# Reshaping an antibody against a Frankia anti-sigma factor antagonist

The target is an anti-sigma factor antagonist from Frankia: MEPSVRVEVIGREAIVVHPVGDIDYSSLDPLREALLDARVAGVRDIVVDLAQVSFLDSQGLAVILFAHQRQRSAGGRLALRNLNEDAYRLLHVTNLTSVIEVDHGSAAAASGLATRRGA

The starting antibody Fv, with heavy (H:) and light (L:) chains each numbered sequentially: VH: QVQLQQSGAELVRPGTSVKVSCKASGYDFTEYKIQWIKQRPGQGLEWIGVIYPGDGDTDYNANFKGKATLTADKSSSIVYMQLSSLTSDDSAVYFCARTRGPFANYLQYWGQGTTLTVSS VL: DVVMTQTPLSLPVSLGDQASISCSSSQSFDLDDGIYYLHWYLQKPGQSPKLLIYKNSKRASGVPDRFSGSGSGTYFTLKISRVEAEDLGVYFCSQGWGNSITFGGGTKLEIK

Every structure and binding outcome here is a prediction, with no experimental measurement behind it.

## The heavy-chain loops

The first mutant carries H:F103T, in CDR-H3, and is predicted to bind more tightly than the starting antibody. The threonine rests against target residues I15 and A38 (target residues take no prefix), where a strand meets a helix. The starting antibody cannot be placed reliably on the target, so there are no old contacts to compare. This mutant becomes the parent sequence, on which new swaps are made.

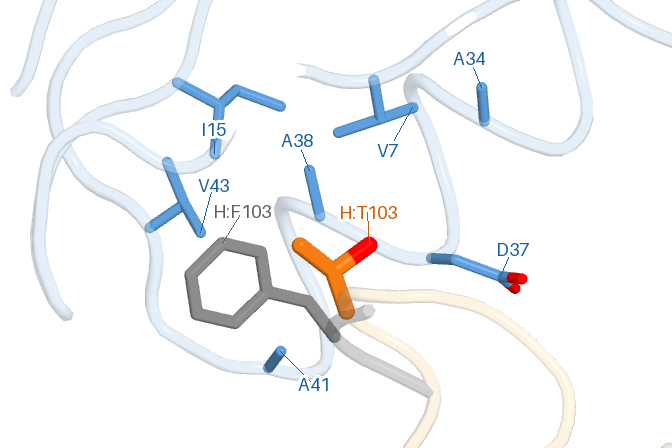
H:F103T near I15 and A38, with the old side chain in gray, the new one in orange and target residues in blue. Only one of the repeated predictions is pictured each time, with dashes for its possible hydrogen bonds; the description keeps to bonds found in a majority of the models.

H:E31L, in CDR-H1, is predicted to bind more weakly and is dropped. The glutamate only grazes V9, while the leucine lies against E8. A hydrophobic side chain probably gains little beside a charged one.

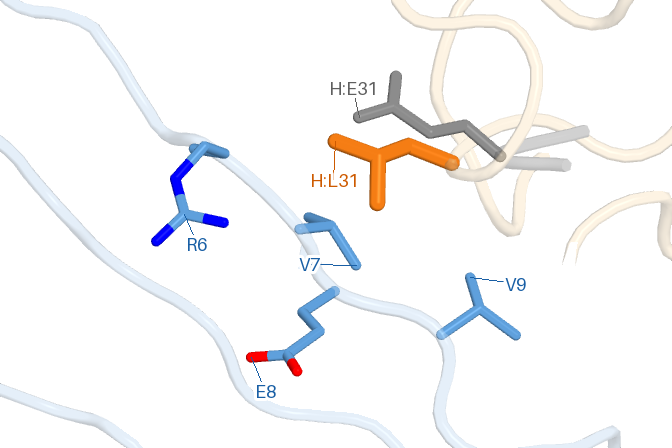
H:E31L beside target residues R6, V7, E8 and V9.

With H:N105L in CDR-H3, predicted binding is about the same. Leucine keeps the asparagine's contact with A41 and adds V40, and a salt bridge appears between L:K58 and E33. These additions bring no clear benefit, so the parent sequence stands.

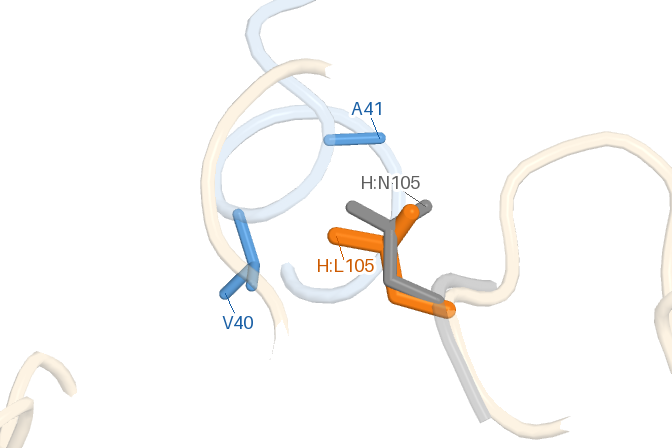
H:N105L with target residues V40 and A41.

## Along the target's helix and beside R12

The CDR-L2 swap L:K58R leaves predicted binding essentially unchanged. The lysine hardly reaches E33 on the helix, whereas arginine forms a salt bridge with it, and L:W97 gains contact with R39. Pairing the charges may only just repay the cost of taking them out of water. The swap is not kept.

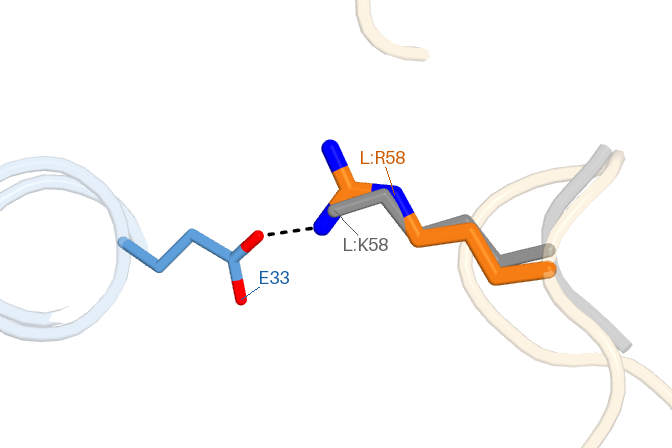
L:K58R with target residue E33.

H:K33H/H:T103F/L:W97G alters CDR-H1, CDR-H3 and CDR-L3, and is predicted to bind more weakly. The restored phenylalanine reaches V7, V9, I15, A41 and V43, a broader hydrophobic patch than threonine covers, but H:Y106 loses its hydrogen bond to D37. H:K33H trades a faint contact with A41 for one with R12, and L:G97 skims V40 as the tryptophan does. No single swap can be blamed, and none is kept.

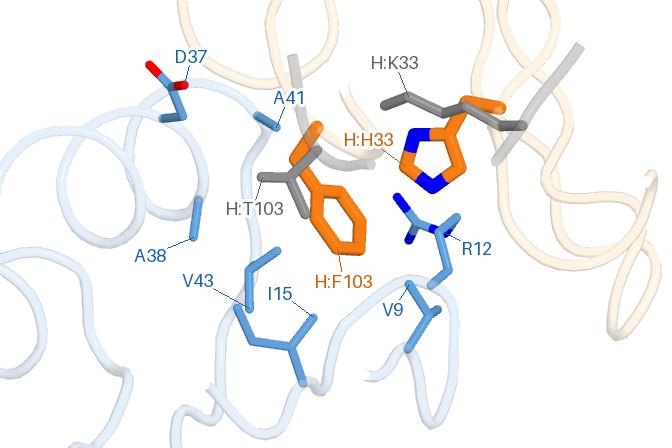
H:T103F and H:K33H among target residues V9, R12, I15, A38, A41 and V43.

For H:Y52F/L:I35Y/L:W97E, the prediction is weaker binding. In CDR-H2, removing the tyrosine's hydroxyl leaves the ring against R12 but no longer against V9. In CDR-L1, L:Y35 adds R32 to the isoleucine's contact with L36, while L:E97 stays at the fringe of V40. New contacts from L:D32 to F66 and from L:K58 to E33 do not save the set.

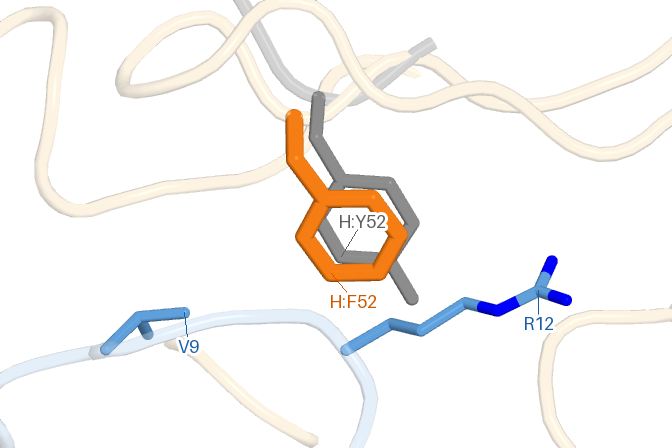
H:Y52F with target residues V9 and R12.

The mutant L:L31I/L:Y37D/L:W97T is predicted to bind more weakly and is set aside. L:Y37, in CDR-L1, lies across L36, D37 and V40 and hydrogen bonds to the side chain and backbone of D37. Aspartate keeps only V40 and puts a negative charge beside D37, while L:K55 loses its salt bridge to E33. Repulsion and lost packing are plausible causes, though the swap is not tested alone. L:I31 adds V40 to its contact with L36, and L:T97 remains marginal.

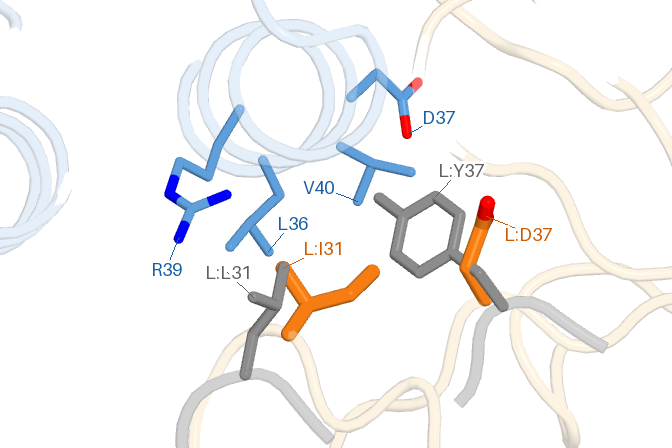
L:L31I and L:Y37D beside target residues L36, D37, R39 and V40.

L:N99G, in CDR-L3, is predicted to bind more tightly and joins the parent sequence. The asparagine only brushes R12 and A41. With glycine, the loop's backbone hydrogen bonds directly to the backbone of A41. Having no side chain, glycine probably lets the loop bend closer to the end of the helix.

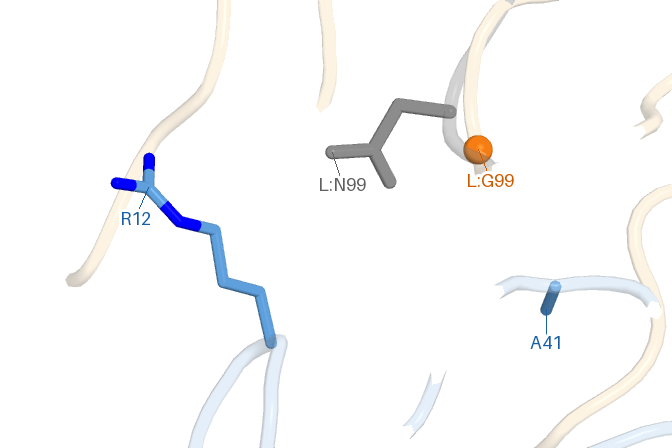
L:N99G with target residues R12 and A41.

With H:K33F in CDR-H1, the antibody is predicted to bind far more weakly, so the lysine stays. In place of a glancing contact with A41, the ring meets V9 and R12, and H:D59 and H:P102 gain contacts too. However, H:Y52 leaves R12, the backbone of H:T58 loses its hydrogen bond to R12, and H:R100 loses its salt bridge to E33. In this setting, the ring may fit only by disturbing its neighbors.

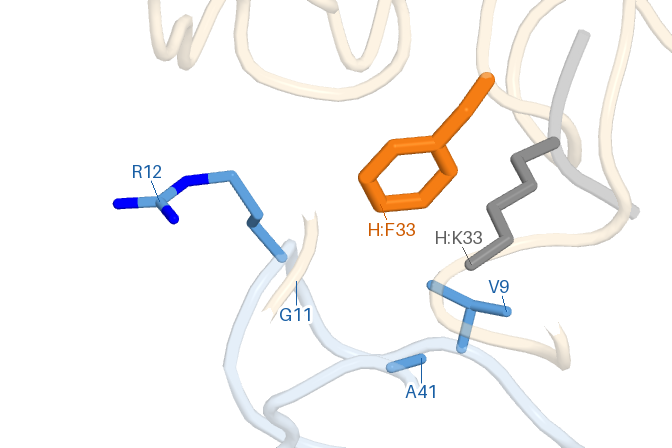
H:K33F near target residues V9, G11, R12 and A41.

H:K33F/H:N105L/L:G96V is predicted to bind more tightly and becomes the parent sequence. H:F33 again meets V9 and R12, but now H:Y52 and H:T58 keep hold of R12, and H:Y52 gains a hydrogen bond to the V9 backbone. H:L105 and L:V96 turn faint contacts into hydrophobic packing against A41 and V40, respectively. H:R100 still loses E33, and H:Y106 lets go of D37.

The effect of H:K33F therefore seems to depend on its company. The other swaps may seat the antibody so that the ring fits. H:N105L alone is neutral in an earlier parent sequence and L:G96V is never isolated, so the credit belongs to the combination.

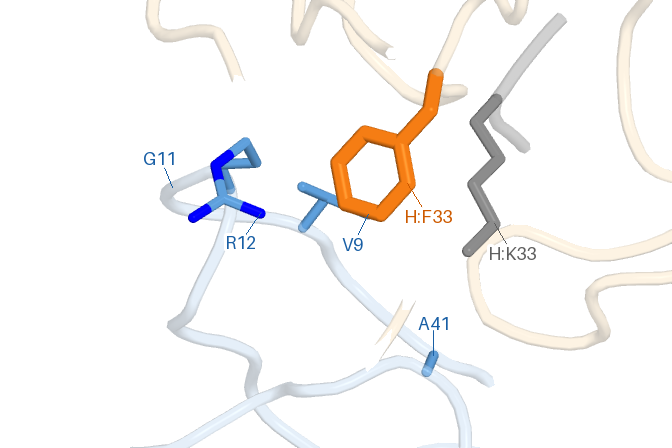
H:K33F, within the triple mutant, near target residues V9, G11, R12 and A41.

## CDR-H3 at the strands, CDR-L1 at the helix

Weaker binding is the prediction for H:E31K/H:P102L/L:I35Y, which is discarded. Each new side chain touches what the old one does: H:K31 grazes V9, H:L102 rests on V7 and V9, and L:Y35 meets L36. The losses lie elsewhere, with H:Y52 leaving R12 and H:T103 leaving I15. That suggests the loops shift, without showing which swap moves them.

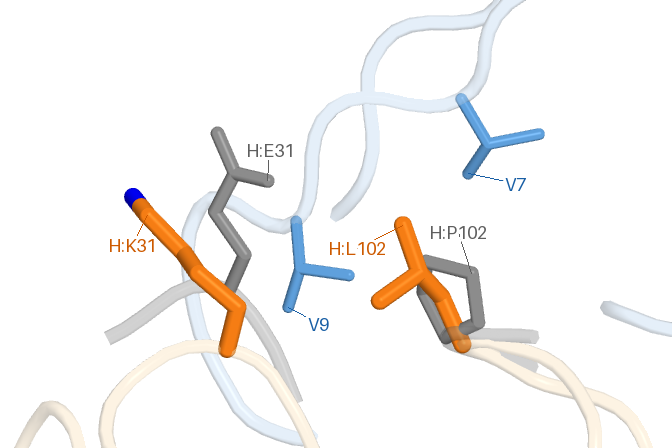
H:P102L and H:E31K with target residues V7 and V9.

The light-chain mutant L:I35R/L:Y37I/L:V96L is predicted to bind far more weakly. Arginine gives up the isoleucine's contact with L36 and finds no stable partner. L:I37 retains only V40, losing L36 and both hydrogen bonds to D37, and L:L96 hardly reaches V40 despite being larger than valine. L:Y36 takes over some of these contacts, but the salt bridges from L:D32 to R70 and from L:D33 to R32 break. CDR-L1 probably sits differently on the helix, and the parent sequence is retained.

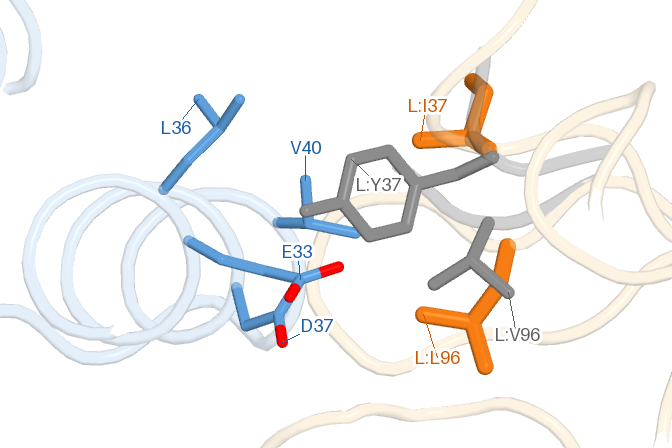
L:Y37I and L:V96L beside target residues E33, L36, D37 and V40.

With H:E31V/H:P102W/L:K55R, predicted binding is much weaker, and none of the swaps is carried forward. H:V31 loses the glutamate's faint touch on V9, while L:R55 preserves the lysine's salt bridges to E33 and D37. The tryptophan keeps the proline's contacts with V7 and V9 and spreads onto I15, D37 and A38, just as H:T103 loses I15 and A38. The large ring appears to crowd its neighbor out of the site.

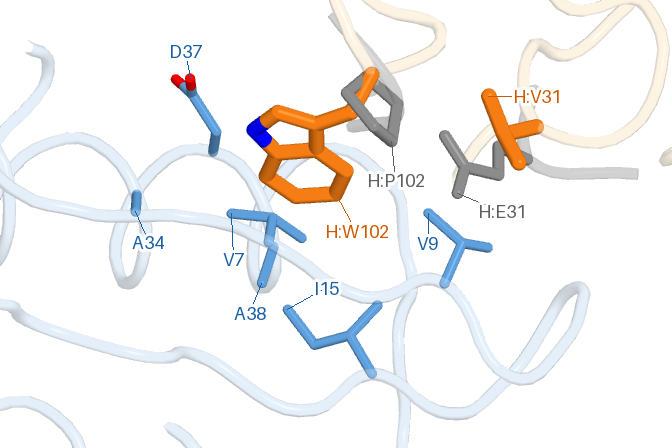
H:P102W and H:E31V among target residues V7, V9, I15, D37 and A38.

On its own, L:I35Y is predicted to bind more weakly, so isoleucine remains. Tyrosine keeps L36 and adds E33, while L:D32 switches its salt bridge from R70 to R32. These contacts do not clearly explain the decline. Still, every mutant with tyrosine here loses ground, which suggests that a compact aliphatic side chain suits the space beside L36 better than a ring.

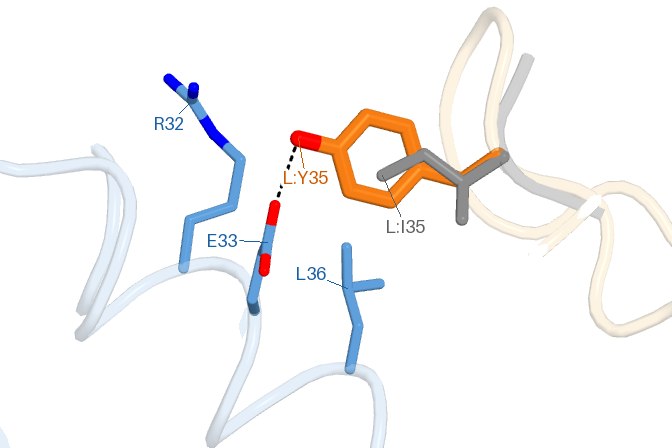
L:I35Y with target residues R32, E33 and L36.

H:Y52F/H:T103L/L:D33P is predicted to bind more weakly and is left behind. Without its hydroxyl, H:F52 cannot hydrogen bond to the V9 backbone, and it also leaves R12. H:L103 trades I15 for V7 and A41, and L:P33 gives up the aspartate's salt bridge to R32. The bridges from H:D57 to R12 and from L:D32 to R70 go as well. So many polar losses may outweigh the contacts that H:L105 and L:G99 gain along the helix.

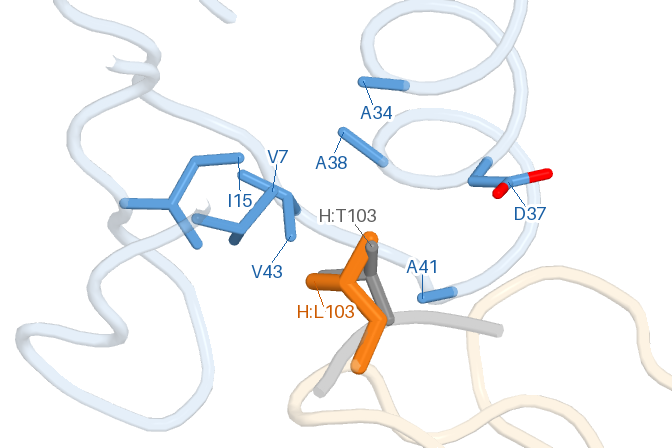
H:T103L among target residues V7, I15, D37, A38 and A41.

The single swap H:P102L weakens predicted binding, and the parent sequence keeps its proline. Both side chains lie against V7 and V9, but with leucine, H:T103 loses D37 and A38, and L:D32 loses R70. Proline restricts the backbone, and its role may be to hold CDR-H3 so that the next residue is well placed. That fits the other mutants at this position, since H:T103 loses contacts whenever the proline is replaced.

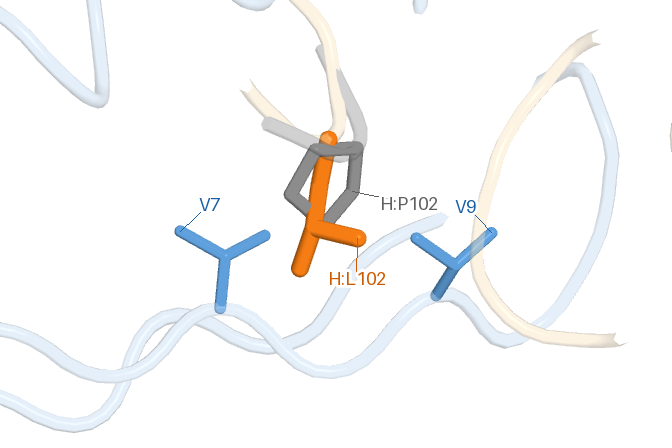
H:P102L with target residues V7 and V9.

The mutant H:T103Y/L:D33K/L:Y37F is predicted to bind more tightly and becomes the parent sequence. Where threonine touches I15, D37 and A38, tyrosine covers V7, V9, I15, A41 and V43 and hydrogen bonds to the backbones of G11 and A14. Phenylalanine reaches the same patch in an earlier, rejected mutant, so a hydroxyl that anchors the ring may be the difference.

Meanwhile, L:K33 loses the aspartate's salt bridge to R32, which L:D32 takes over. L:F37 keeps L36 and V40 but gives up the hydrogen bonds to D37, hinting that the ring matters more than the hydroxyl at this position. H:F33 gains G11, H:P102 leaves V7, and H:Y52 loses R12 and its hydrogen bond to V9. H:T103Y is a plausible source of the gain, but none of these swaps is tested alone.

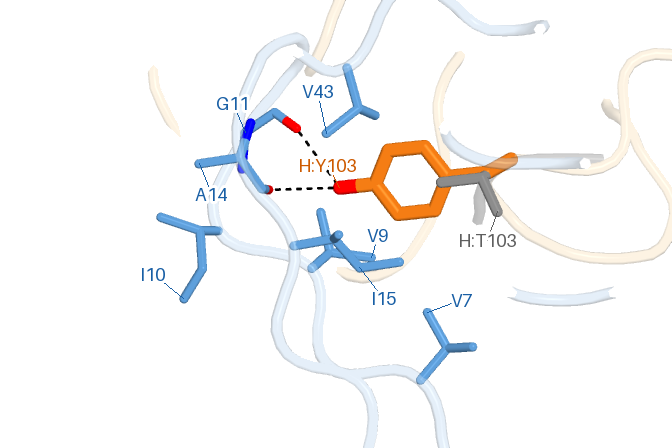
H:T103Y among target residues V7, V9, G11, A14, I15 and V43.

## The whole interface

That last mutant is the best overall and is predicted to bind far more tightly than the starting antibody, with a confidently modelled interface. It carries H:K33F/H:F103Y/H:N105L/L:D33K/L:Y37F/L:G96V/L:N99G.

Its sequence: VH: QVQLQQSGAELVRPGTSVKVSCKASGYDFTEYFIQWIKQRPGQGLEWIGVIYPGDGDTDYNANFKGKATLTADKSSSIVYMQLSSLTSDDSAVYFCARTRGPYALYLQYWGQGTTLTVSS VL: DVVMTQTPLSLPVSLGDQASISCSSSQSFDLDKGIYFLHWYLQKPGQSPKLLIYKNSKRASGVPDRFSGSGSGTYFTLKISRVEAEDLGVYFCSQVWGGSITFGGGTKLEIK

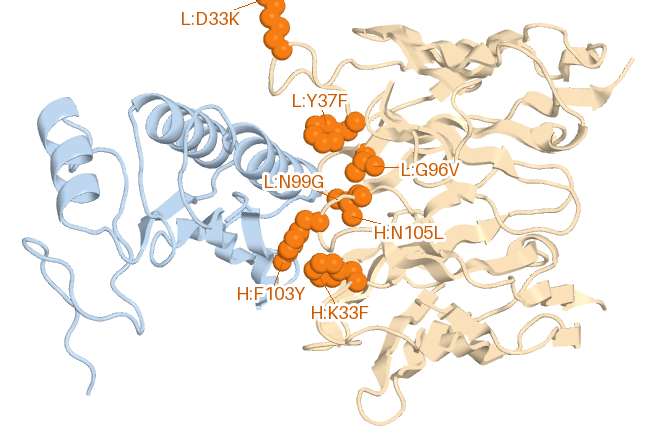
The final complex, with the target in pale blue, the antibody in pale orange and side chains that differ from the start as orange spheres.

On the target's strands, the predictions favor a ring that covers the hydrophobic patch around V7, V9 and I15 while hydrogen bonding to the backbone, as H:Y103 does, with proline before it. H:F33 and H:Y52 add aromatic packing on V9 and G11. The exposed R12 calls for acidic partners, here H:D57 and H:D59, supported by the backbone of H:T58.

Along the helix, they favor hydrophobic side chains over L36, V40 and A41: an aromatic ring at L:F37 and aliphatic ones at L:I35, L:V96 and H:L105. The glycines L:G98 and L:G99 let CDR-L3 hydrogen bond to the helix's backbone, at V40 in the final complex. Complementary charges line the edge, with L:K55 meeting E33 and D37, L:K58 meeting E33, and L:D32 meeting R32.

The predictions argue against replacing H:P102, putting leucine in place of H:E31 or tyrosine in place of L:I35, and introducing H:K33F alone. Less directly, they disfavor trading the ring at L:F37 for an acidic or smaller side chain. Extra contacts are not enough on this target, where a favored side chain also has to leave its neighbors well placed.